Target, the aerobic respiration control sensor protein ArcB from Legionella: MNKPYRILVVEDSQPAQVVAKQHLTDLDCVVDIAADGDSAIEKCNTVPYDVVLMDLGLYPGENGFEVAKLIKTKSIHNKNTPIIVLSIHSEAQFYEQAKDAYISGFISKPFTRFEATEVVNFIGGDSFKSAI

Starting antibody Fv, with VH and VL each numbered sequentially: VH: QVQLVQSGAEVKKPGSSVKVSCKASGYTSTSKLASWVRQAPGQGLEWIGGIKIKTDSINYNAKFQGRVTITVDKSTTTAYMELSSLRSEDTAVYFCARLIKKSDGQYENVWGQGTTVTVSS VL: DIQMTQSPSSLSASVGDRVTITCKASQSVLSQVAWYQQKPGKAPKFLIYAANKRQSGVPDRFSGSGSGTDFTLTISSLQPEDFATYFCQQLWFSPFTFGQGTKLEIK

This is the structural model for those sequences.
């Protein structure tokens, strides 16, 4: 039986949450939202995801690379789940940090239908252009 | 409205310890980060450390490593900072701060009034 | 540690002036910068977070901008109550370091 992909979006901006959820839901994904890293870790402790989409800048003093590392090293259900960073910044600038945090790739902001399609294709076995 | 009230001024001898308290009143269930910052006379602000309220994850400024302990008592909504092996250069005003997520999704950073710690022989 | 360098260290301005204060990080902190106002004998007051978001209750004349390493606090029309010391802080990597401060004096 085919099941829809289940995606966690970690994003503290409500407009950005709505946009990402809309585009991914339009591609038949089931989307959960975590507004901060603490919530993302909790959801990852109970729900297996096909991918985690991670904004780097969360609440003041919470770093998305640190959250990703905790998920990849501490989660029973999501140790092998790819984590894709959402960023307006150049991937090359953060390559070493992304590697240390087990990031699978980068997607630029703003998050459009094109980026949502790239996520779905990645889950289906394609590589990102910005894969690590 | 969240308010932070700190314990009173302290005069300490070198080599002793001080424990400063910071009690929150108001809506504290949405606190994200409790932080400690100090300011020596005529100087700028120096970050000491902080604790993530939900996970109890602590980060310290390495400058204070081994001398500082930050704790939170969630039942009394009180944060504590203890600094040991005091030196004269630890003379400062010690501030607590708390990052609060508001219902509209914005953040507020509330500060205590400061606690003067004087270290003199 | 990430160093935050403010400039100028002090400045004098008149009521009604537009004032800019800059903060440069030694490495990228994305947009994770806060700005504070501190008056003598008082705790710092949180003005701006995430580089450009005002805390509620902060007057519209205060604005922030920047990303990466270069950040600016602007006061569009200086008021008598605005002379104070201003600090930036990066909130990306622990330790969450402050800039050295900018003393804004009236006149």
């Amino acid at each position: 039986m085919n099941k829809p992909y289940r995606i966690l979006v970690v994003e503290d901006s409500q407009p950005a949450q709505v946009v990402a959820k809309q585009h991914l839901t339009d591609l038949d994904c089931v989307v959960d939202i975590a507004a901060d890293g603490d919530s993302a870790i909790e959801k990852c402790n109970t729900v297996p995801y096909d991918v985690v989409l991670m904004d780097l800048g969360l609440y003041p003093g919470e770093n998305g690379f640190e959250v990703a590392k905790l998920i990849k090293t501490k989660s029973i259900h999501n140790k092998n789940t790819p984590i894709i960073v959402l960023s307006i910044h150049s991937e090359a600038q953060f390559y070493e940090q992304a590697k240390d945090a087990y990031i699978s790739g980068f997607i630029s902001k703003p998050f459009t239908r094109f980026e949502a399609t790239e996520v779905v294709n990645f889950i289906g076995g394609d590589s990102f252009k910005s894969a690590i | 409205q969240v308010q932070l009230v700190q314990s009173g001024a302290e005069v300490k001898k070198p080599g002793s310890s001080v424990k400063v308290s910071c009690k929150a009143s108001g809506y504290t269930s949405t606190s994200k980060l409790a932080s400690w910052v100090r300011q020596a006379p005529g100087q700028g602000l120096e970050w000491i450390g902080g604790i993530k309220i939900k996970t109890d994850s602590i980060n310290y400024n390495a400058k204070f490593q081994g001398r500082v302990t930050i704790t939170v008592d969630k039942s009394t909504t009180t944060a504590y900072m203890e600094l040991s092996s005091l030196r004269s250069e630890d003379t400062a005003v010690y501030f607590c701060a708390r990052l609060i997520k508001k219902s509209d999704g914005q953040y507020e950073n509330v500060w205590g009034q400061g606690t003067t710690v004087t270290v003199s022989s | 540690d990430i160093q935050m360098t403010q400039s100028p260290s002090s400045l004098s301005a008149s009521v009604g002036d537009r004032v800019t204060i800059t903060c440069k990080a030694s490495q990228s902190v994305l947009s994770q910068v806060a700005w504070y106002q501190q008056k003598p004998g008082k705790a710092p007051k949180f003005l701006i977070y995430a580089a450009n978001k005002r805390q509620s209750g902060v007057p519209d004349r205060f604005s922030g901008s920047g990303s990466g390493t270069d950040f600016t606090l602007t006061i569009s029309s200086l008021q008598p109550e605005d002379f104070a010391t201003y600090f930036c802080q990066q909130l990306w990597f622990s330790p969450f370091t402050f800039g050295q401060g900018t003393k804004l004096e009236i006149k």

All structures and outcomes here are computed predictions, not laboratory measurements.

What does VH L99I, in CDR-H3, do to the starting design?

Prediction: Expected binding is essentially unchanged, so the starting design remains the current lead. Leucine rests against Y59 and P60 in a target loop, whereas isoleucine reaches only P60. An equally large hydrophobic side chain seems adequate here, even without touching Y59.

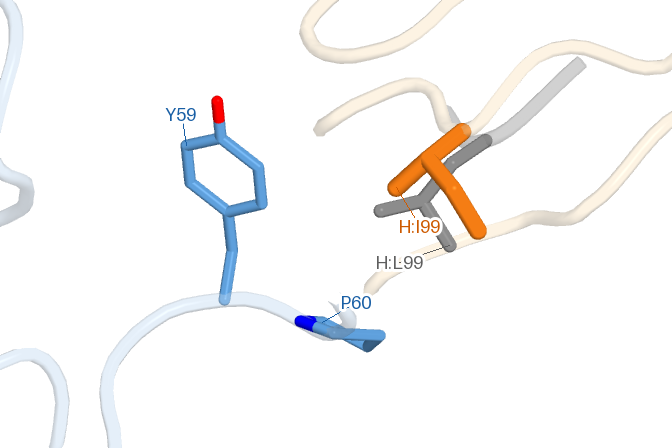
VH L99I beside target Y59 and P60, with the old side chain gray, the new one orange and the target's residues blue. Here and below, any dashes link polar atoms that lie close in one sampled model; the text follows the consensus of the predictions, so the two can differ.

How does VL L30H, in CDR-L1, compare with the current lead?

Prediction: This mutant is a far poorer predicted binder. Leucine sits against target L56, H89 and F94, but with histidine the antibody cannot be placed reliably on the target. A polar ring probably suits this largely hydrophobic patch badly.

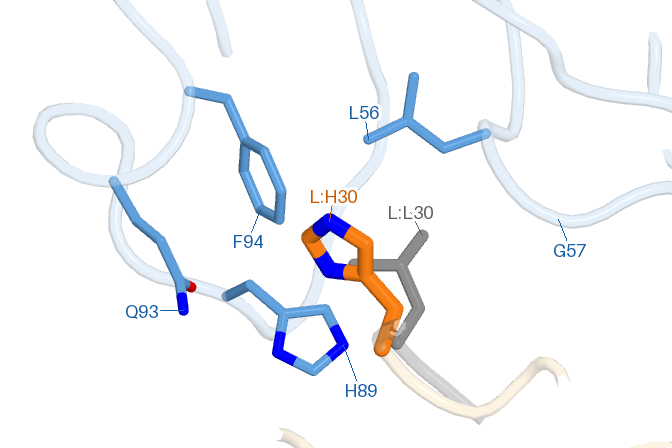
VL L30H, overlaid on the earlier design's pose, near target L56, H89 and F94.

What happens with VL F93R, in CDR-L3?

Prediction: Predicted affinity falls sharply. Phenylalanine lies against Q97 on a target helix, and the arginine mutant yields no dependable complex to inspect. The site may need a flat, nonpolar surface, or may resist burying a charge.

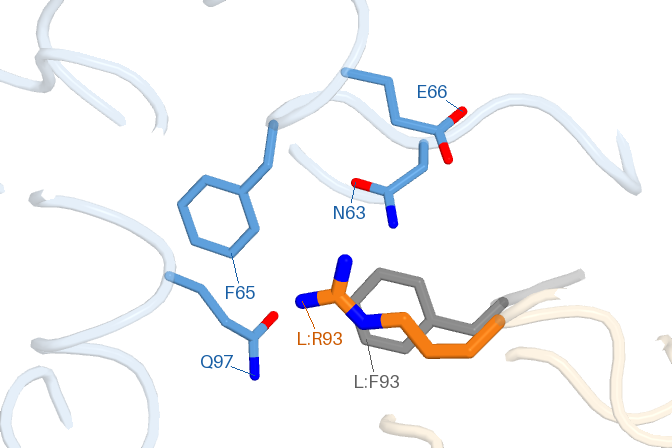
VL F93R, overlaid on the earlier design's pose, near target N63, F65, E66 and Q97.

What is the effect of VH T55L, in CDR-H2?

Prediction: Predicted binding is stronger, and this mutant becomes the current lead. Threonine only grazes target D38, while the longer leucine settles against that helix residue, plausibly filling a gap.

Nearby, VH K32 gains a salt bridge to target D38. VH K52 trades its salt bridge with target E62 for packing against it, and forms a hydrogen bond to the backbone of target G61. These shifts may contribute too.

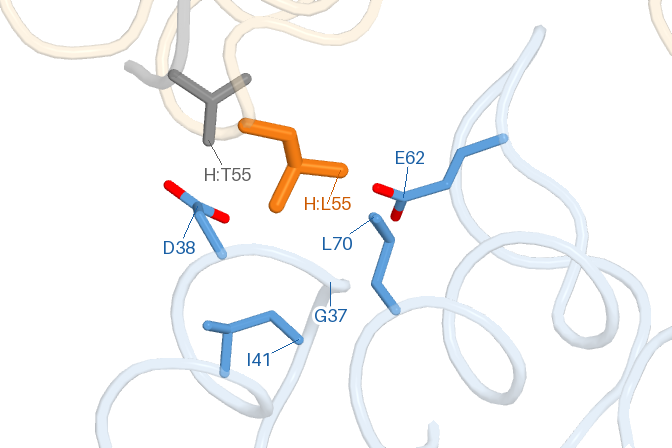
VH T55L with target G37, D38, I41, E62 and L70.

How does VL Q32G, in CDR-L1, fare?

Prediction: The swap is computed to be highly unfavorable. Glutamine hydrogen-bonds to the backbone of target Y59, and with glycine no trustworthy binding arrangement emerges. Removing the side chain rules out that bond and may also loosen the antibody loop.

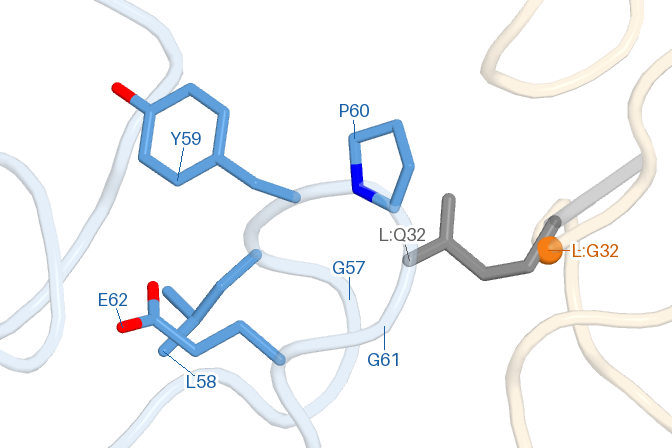
VL Q32G beside the target loop from G57 to E62.

What follows from VH K32I, in CDR-H1?

Prediction: The mutant is expected to be a much weaker binder. Lysine forms salt bridges with target D36 and D38 and leans on Y59. Isoleucine keeps only the Y59 contact, which suggests that a short, branched side chain cannot engage the acidic patch beside it.

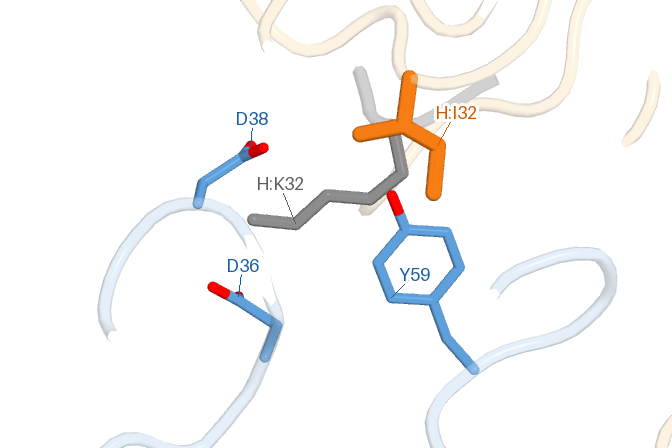
VH K32I with target D36, D38 and Y59.

What does VL F96L, in CDR-L3, change?

Prediction: Predicted binding is weaker. Phenylalanine covers target G61, whereas leucine makes no lasting contact with the target. VL L91 also stops packing against G61, and VL Q32 loses its hydrogen bond to the target Y59 backbone. Since glycine offers no side chain, it may take a large ring to reach it and keep the loop seated.

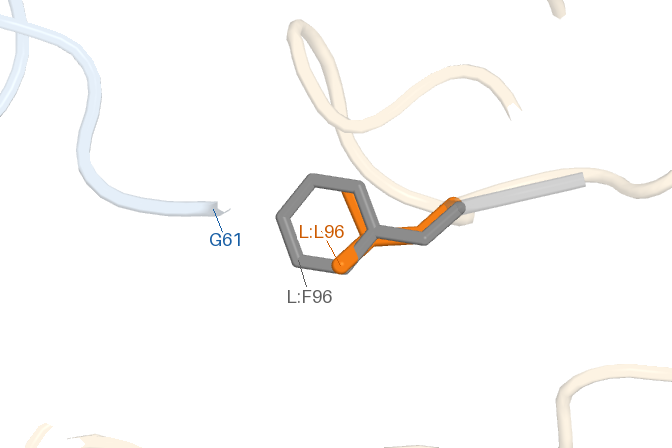
VL F96L beside target G61.

Where does VH S57Y, in CDR-H2, leave the design?

Prediction: Predicted affinity rises, and the swap joins VH T55L in the current lead. Serine hydrogen-bonds to target E66. Tyrosine gives up that bond and lies across E66 and L70, a helical turn apart, while VH L55 additionally meets target G37. Covering this helix face appears to be worth more than the small polar contact.

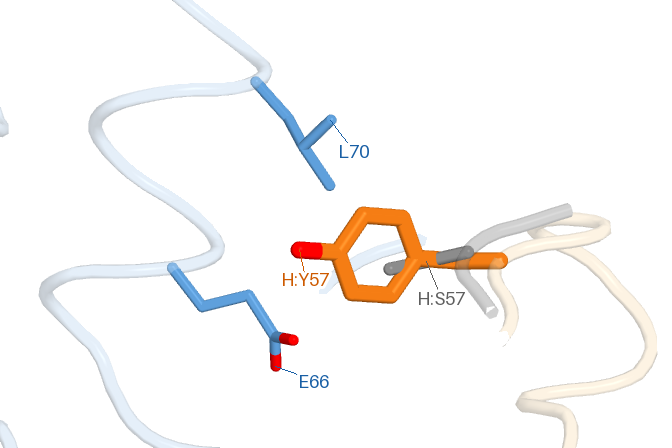
VH S57Y with target E66 and L70.

How does the current lead respond to VL L91I, in CDR-L3?

Prediction: Computed binding is far weaker. Leucine presses against target P60 and G61, and its backbone hydrogen-bonds to that of G61. Isoleucine retains only P60. The bonds from VH K52 and VL Q32 to the backbone of target G61 and Y59, respectively, also disappear, and VH L55 leaves target G37.

New contacts do not compensate: VH K54 forms a salt bridge with target E42, VH L55 meets target I41, and VH N59 hydrogen-bonds to target E66. Branching next to the backbone may disturb the close fit around G61.

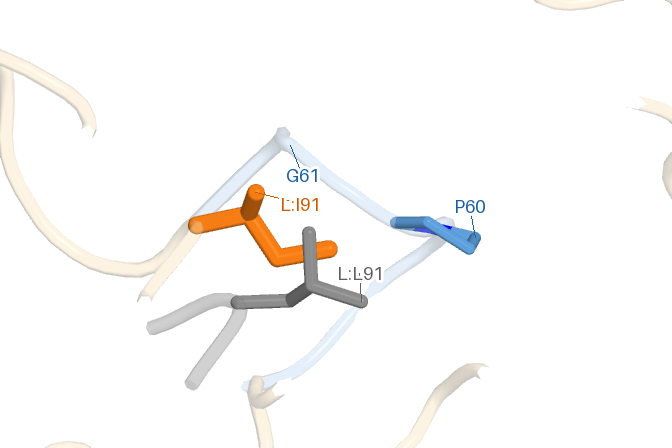
VL L91I with target P60 and G61.

What about VH K32M, in CDR-H1?

Prediction: Predicted affinity holds roughly level, and the current lead keeps lysine. Methionine replaces the salt bridge to target D36 with packing against that residue, and still touches Y59. Set beside the isoleucine mutant, this suggests that a long, flexible, unbranched shape matters more here than positive charge.

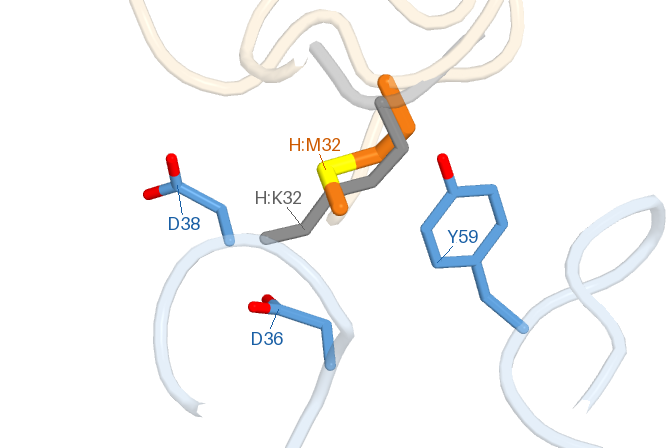
VH K32M with target D36, D38 and Y59.

How does VL F96V, in CDR-L3, turn out?

Prediction: It makes a much poorer predicted binder. Phenylalanine contacts target G61, but the valine mutant has no reliably modelled position on the target. As with leucine, the likely problem is lost reach and surface, and valine is smaller still.

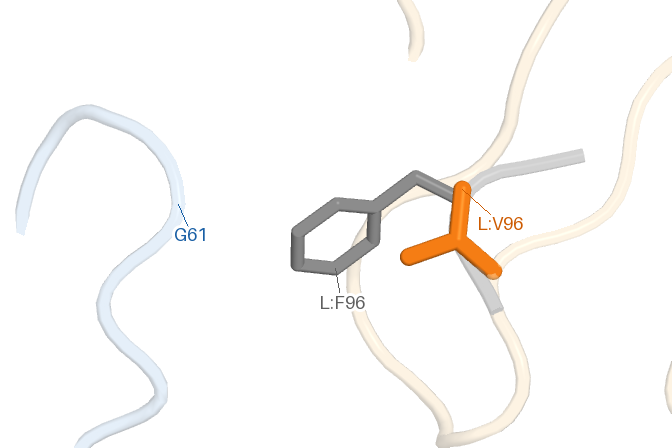
VL F96V beside target G61.

What comes of VL W92F, in CDR-L3?

Prediction: The swap is computed to be favorable and is carried into the current lead. Tryptophan contacts target L56, N63, F65 and F94. Phenylalanine lets go of F65 but keeps the rest, including the hydrogen bond from its backbone to N63.

Neighboring VL F93 now reaches target F65 and F94, and VH L55 picks up target I41. The smaller ring may leave room for the adjacent antibody aromatics to share this hydrophobic patch.

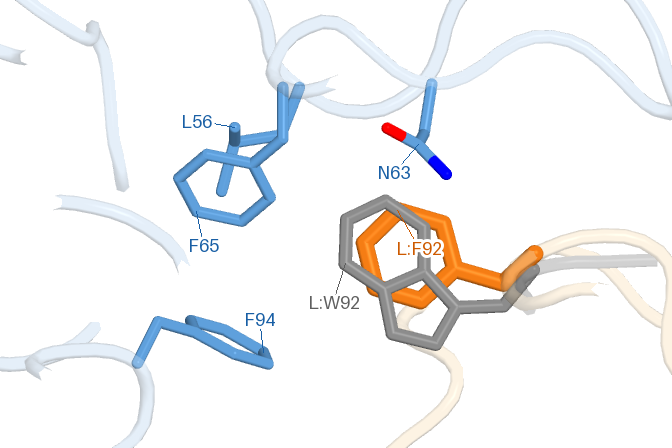
VL W92F with target L56, N63, F65 and F94.

What does VH Y57F do in CDR-H2?

Prediction: Modelled binding stays about the same, so tyrosine is retained. Either ring lies on target E66 and L70, and in the mutant VH K52 also touches target Y59. The ring seems to do the work, with little help from the hydroxyl.

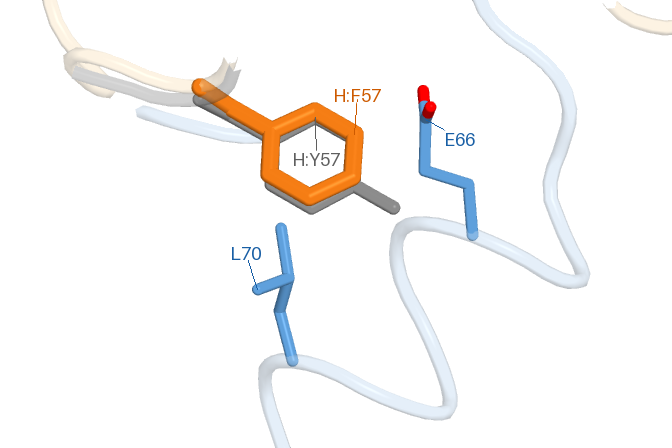
VH Y57F with target E66 and L70.

How does VH K32H, in CDR-H1, compare?

Prediction: Predicted affinity falls steeply. Lysine pairs with target D36 and rests on Y59, while histidine merely brushes D38 and Y59. VH K101 takes over the salt bridge to D36, but VH Y107 loses a hydrogen bond to target D12 and VH L55 leaves target G37. Like isoleucine, histidine probably lacks the flexible reach that lysine and methionine share.

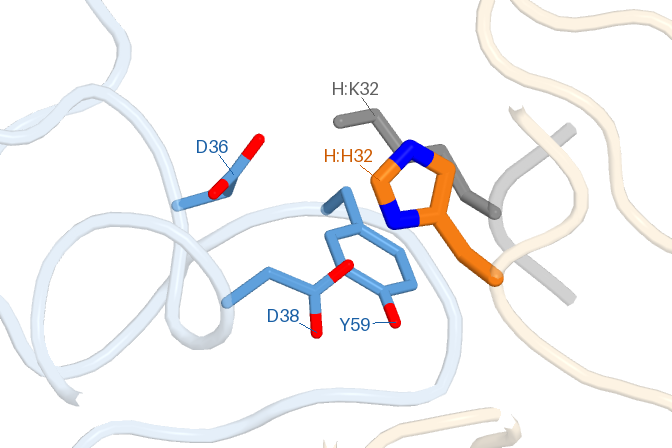
VH K32H with target D36, D38 and Y59.

What is the outcome of VL Q32L, in CDR-L1?

Prediction: A far weaker binder is expected. In the current lead, glutamine hydrogen-bonds to the backbone of target L58 and Y59. With leucine, the antibody's placement becomes uncertain. Leucine offers similar bulk but, like glycine, no amide, which points to hydrogen bonding as the need at this position.

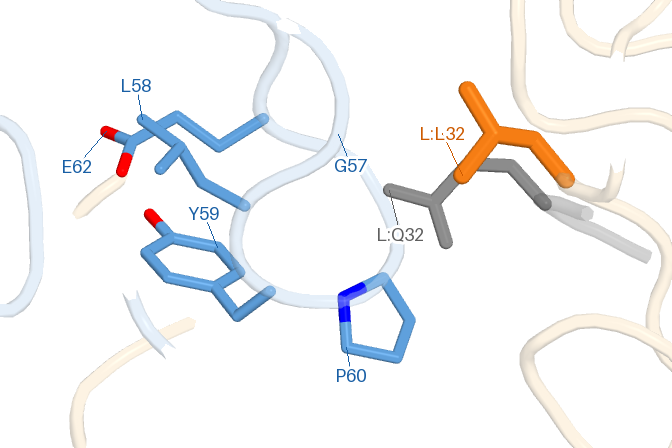
VL Q32L, overlaid on the earlier design's pose, near target G57, L58, Y59 and P60.

What happens with VL L91W, in CDR-L3?

Prediction: This swap is computed to be strongly unfavorable. Tryptophan preserves leucine's packing against target P60 and G61 and the backbone bond to G61, so its own contacts do not explain the result.

Elsewhere, VL Q32 loses its bond to the target Y59 backbone, VH Y107 its bond to target D12, and VH L55 its contact with target G37. The bulky ring may push the surrounding interface out of alignment.

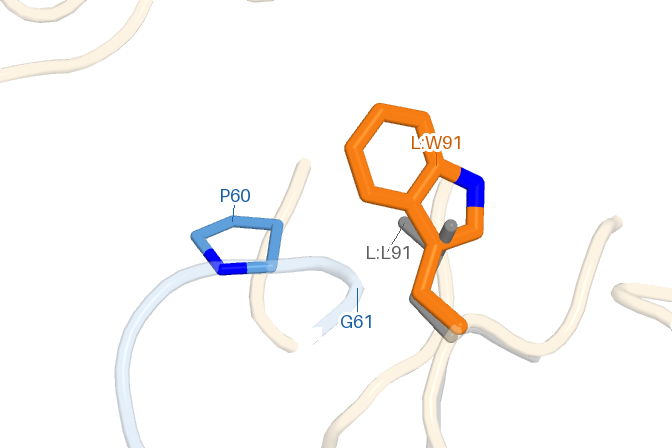
VL L91W with target P60 and G61.

Which design ranks highest overall?

Prediction: The best combines VH T55L + VH S57Y + VL W92F. Its predicted binding is far stronger than that of the starting design, and its interface is modelled with confidence.

Its sequence: VH: QVQLVQSGAEVKKPGSSVKVSCKASGYTSTSKLASWVRQAPGQGLEWIGGIKIKLDYINYNAKFQGRVTITVDKSTTTAYMELSSLRSEDTAVYFCARLIKKSDGQYENVWGQGTTVTVSS VL: DIQMTQSPSSLSASVGDRVTITCKASQSVLSQVAWYQQKPGKAPKFLIYAANKRQSGVPDRFSGSGSGTDFTLTISSLQPEDFATYFCQQLFFSPFTFGQGTKLEIK

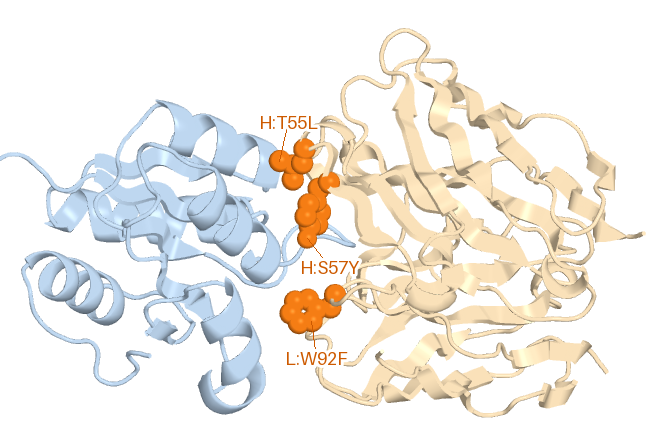
The whole final complex, with the target pale blue, the antibody pale orange and the side chains that differ from the start as orange spheres.

What does this target want from a binder?

The predictions favor a close fit around the target loop from L58 to G61. Its backbone takes hydrogen bonds from VL Q32, VH K52 and the main chain of VL L91, while VH L99, VH Y107 and VL Y49 gather around target P60. The preferred residues are glutamine at VL 32, leucine at VL 91 and phenylalanine at VL 96, whereas VH 99 accepts leucine or isoleucine.

Around that loop, they favor nonpolar coverage. Leucine at VL 30 and phenylalanines at VL 92 and 93 suit the target patch formed by L56, F65 and F94. Leucine at VH 55 suits the target helix at G37, D38 and I41, and tyrosine or phenylalanine at VH 57 spans target E66 and L70. Beside target D36 and Y59, VH 32 does best with a long, flexible side chain, charged or not.

The predictions argue against polar or charged replacements at VL 30 and 93, losing the amide at VL 32, shrinking VL 96, and short branched or rigid side chains at VH 32. At VL 91, they disfavor both extra bulk and branching next to the backbone.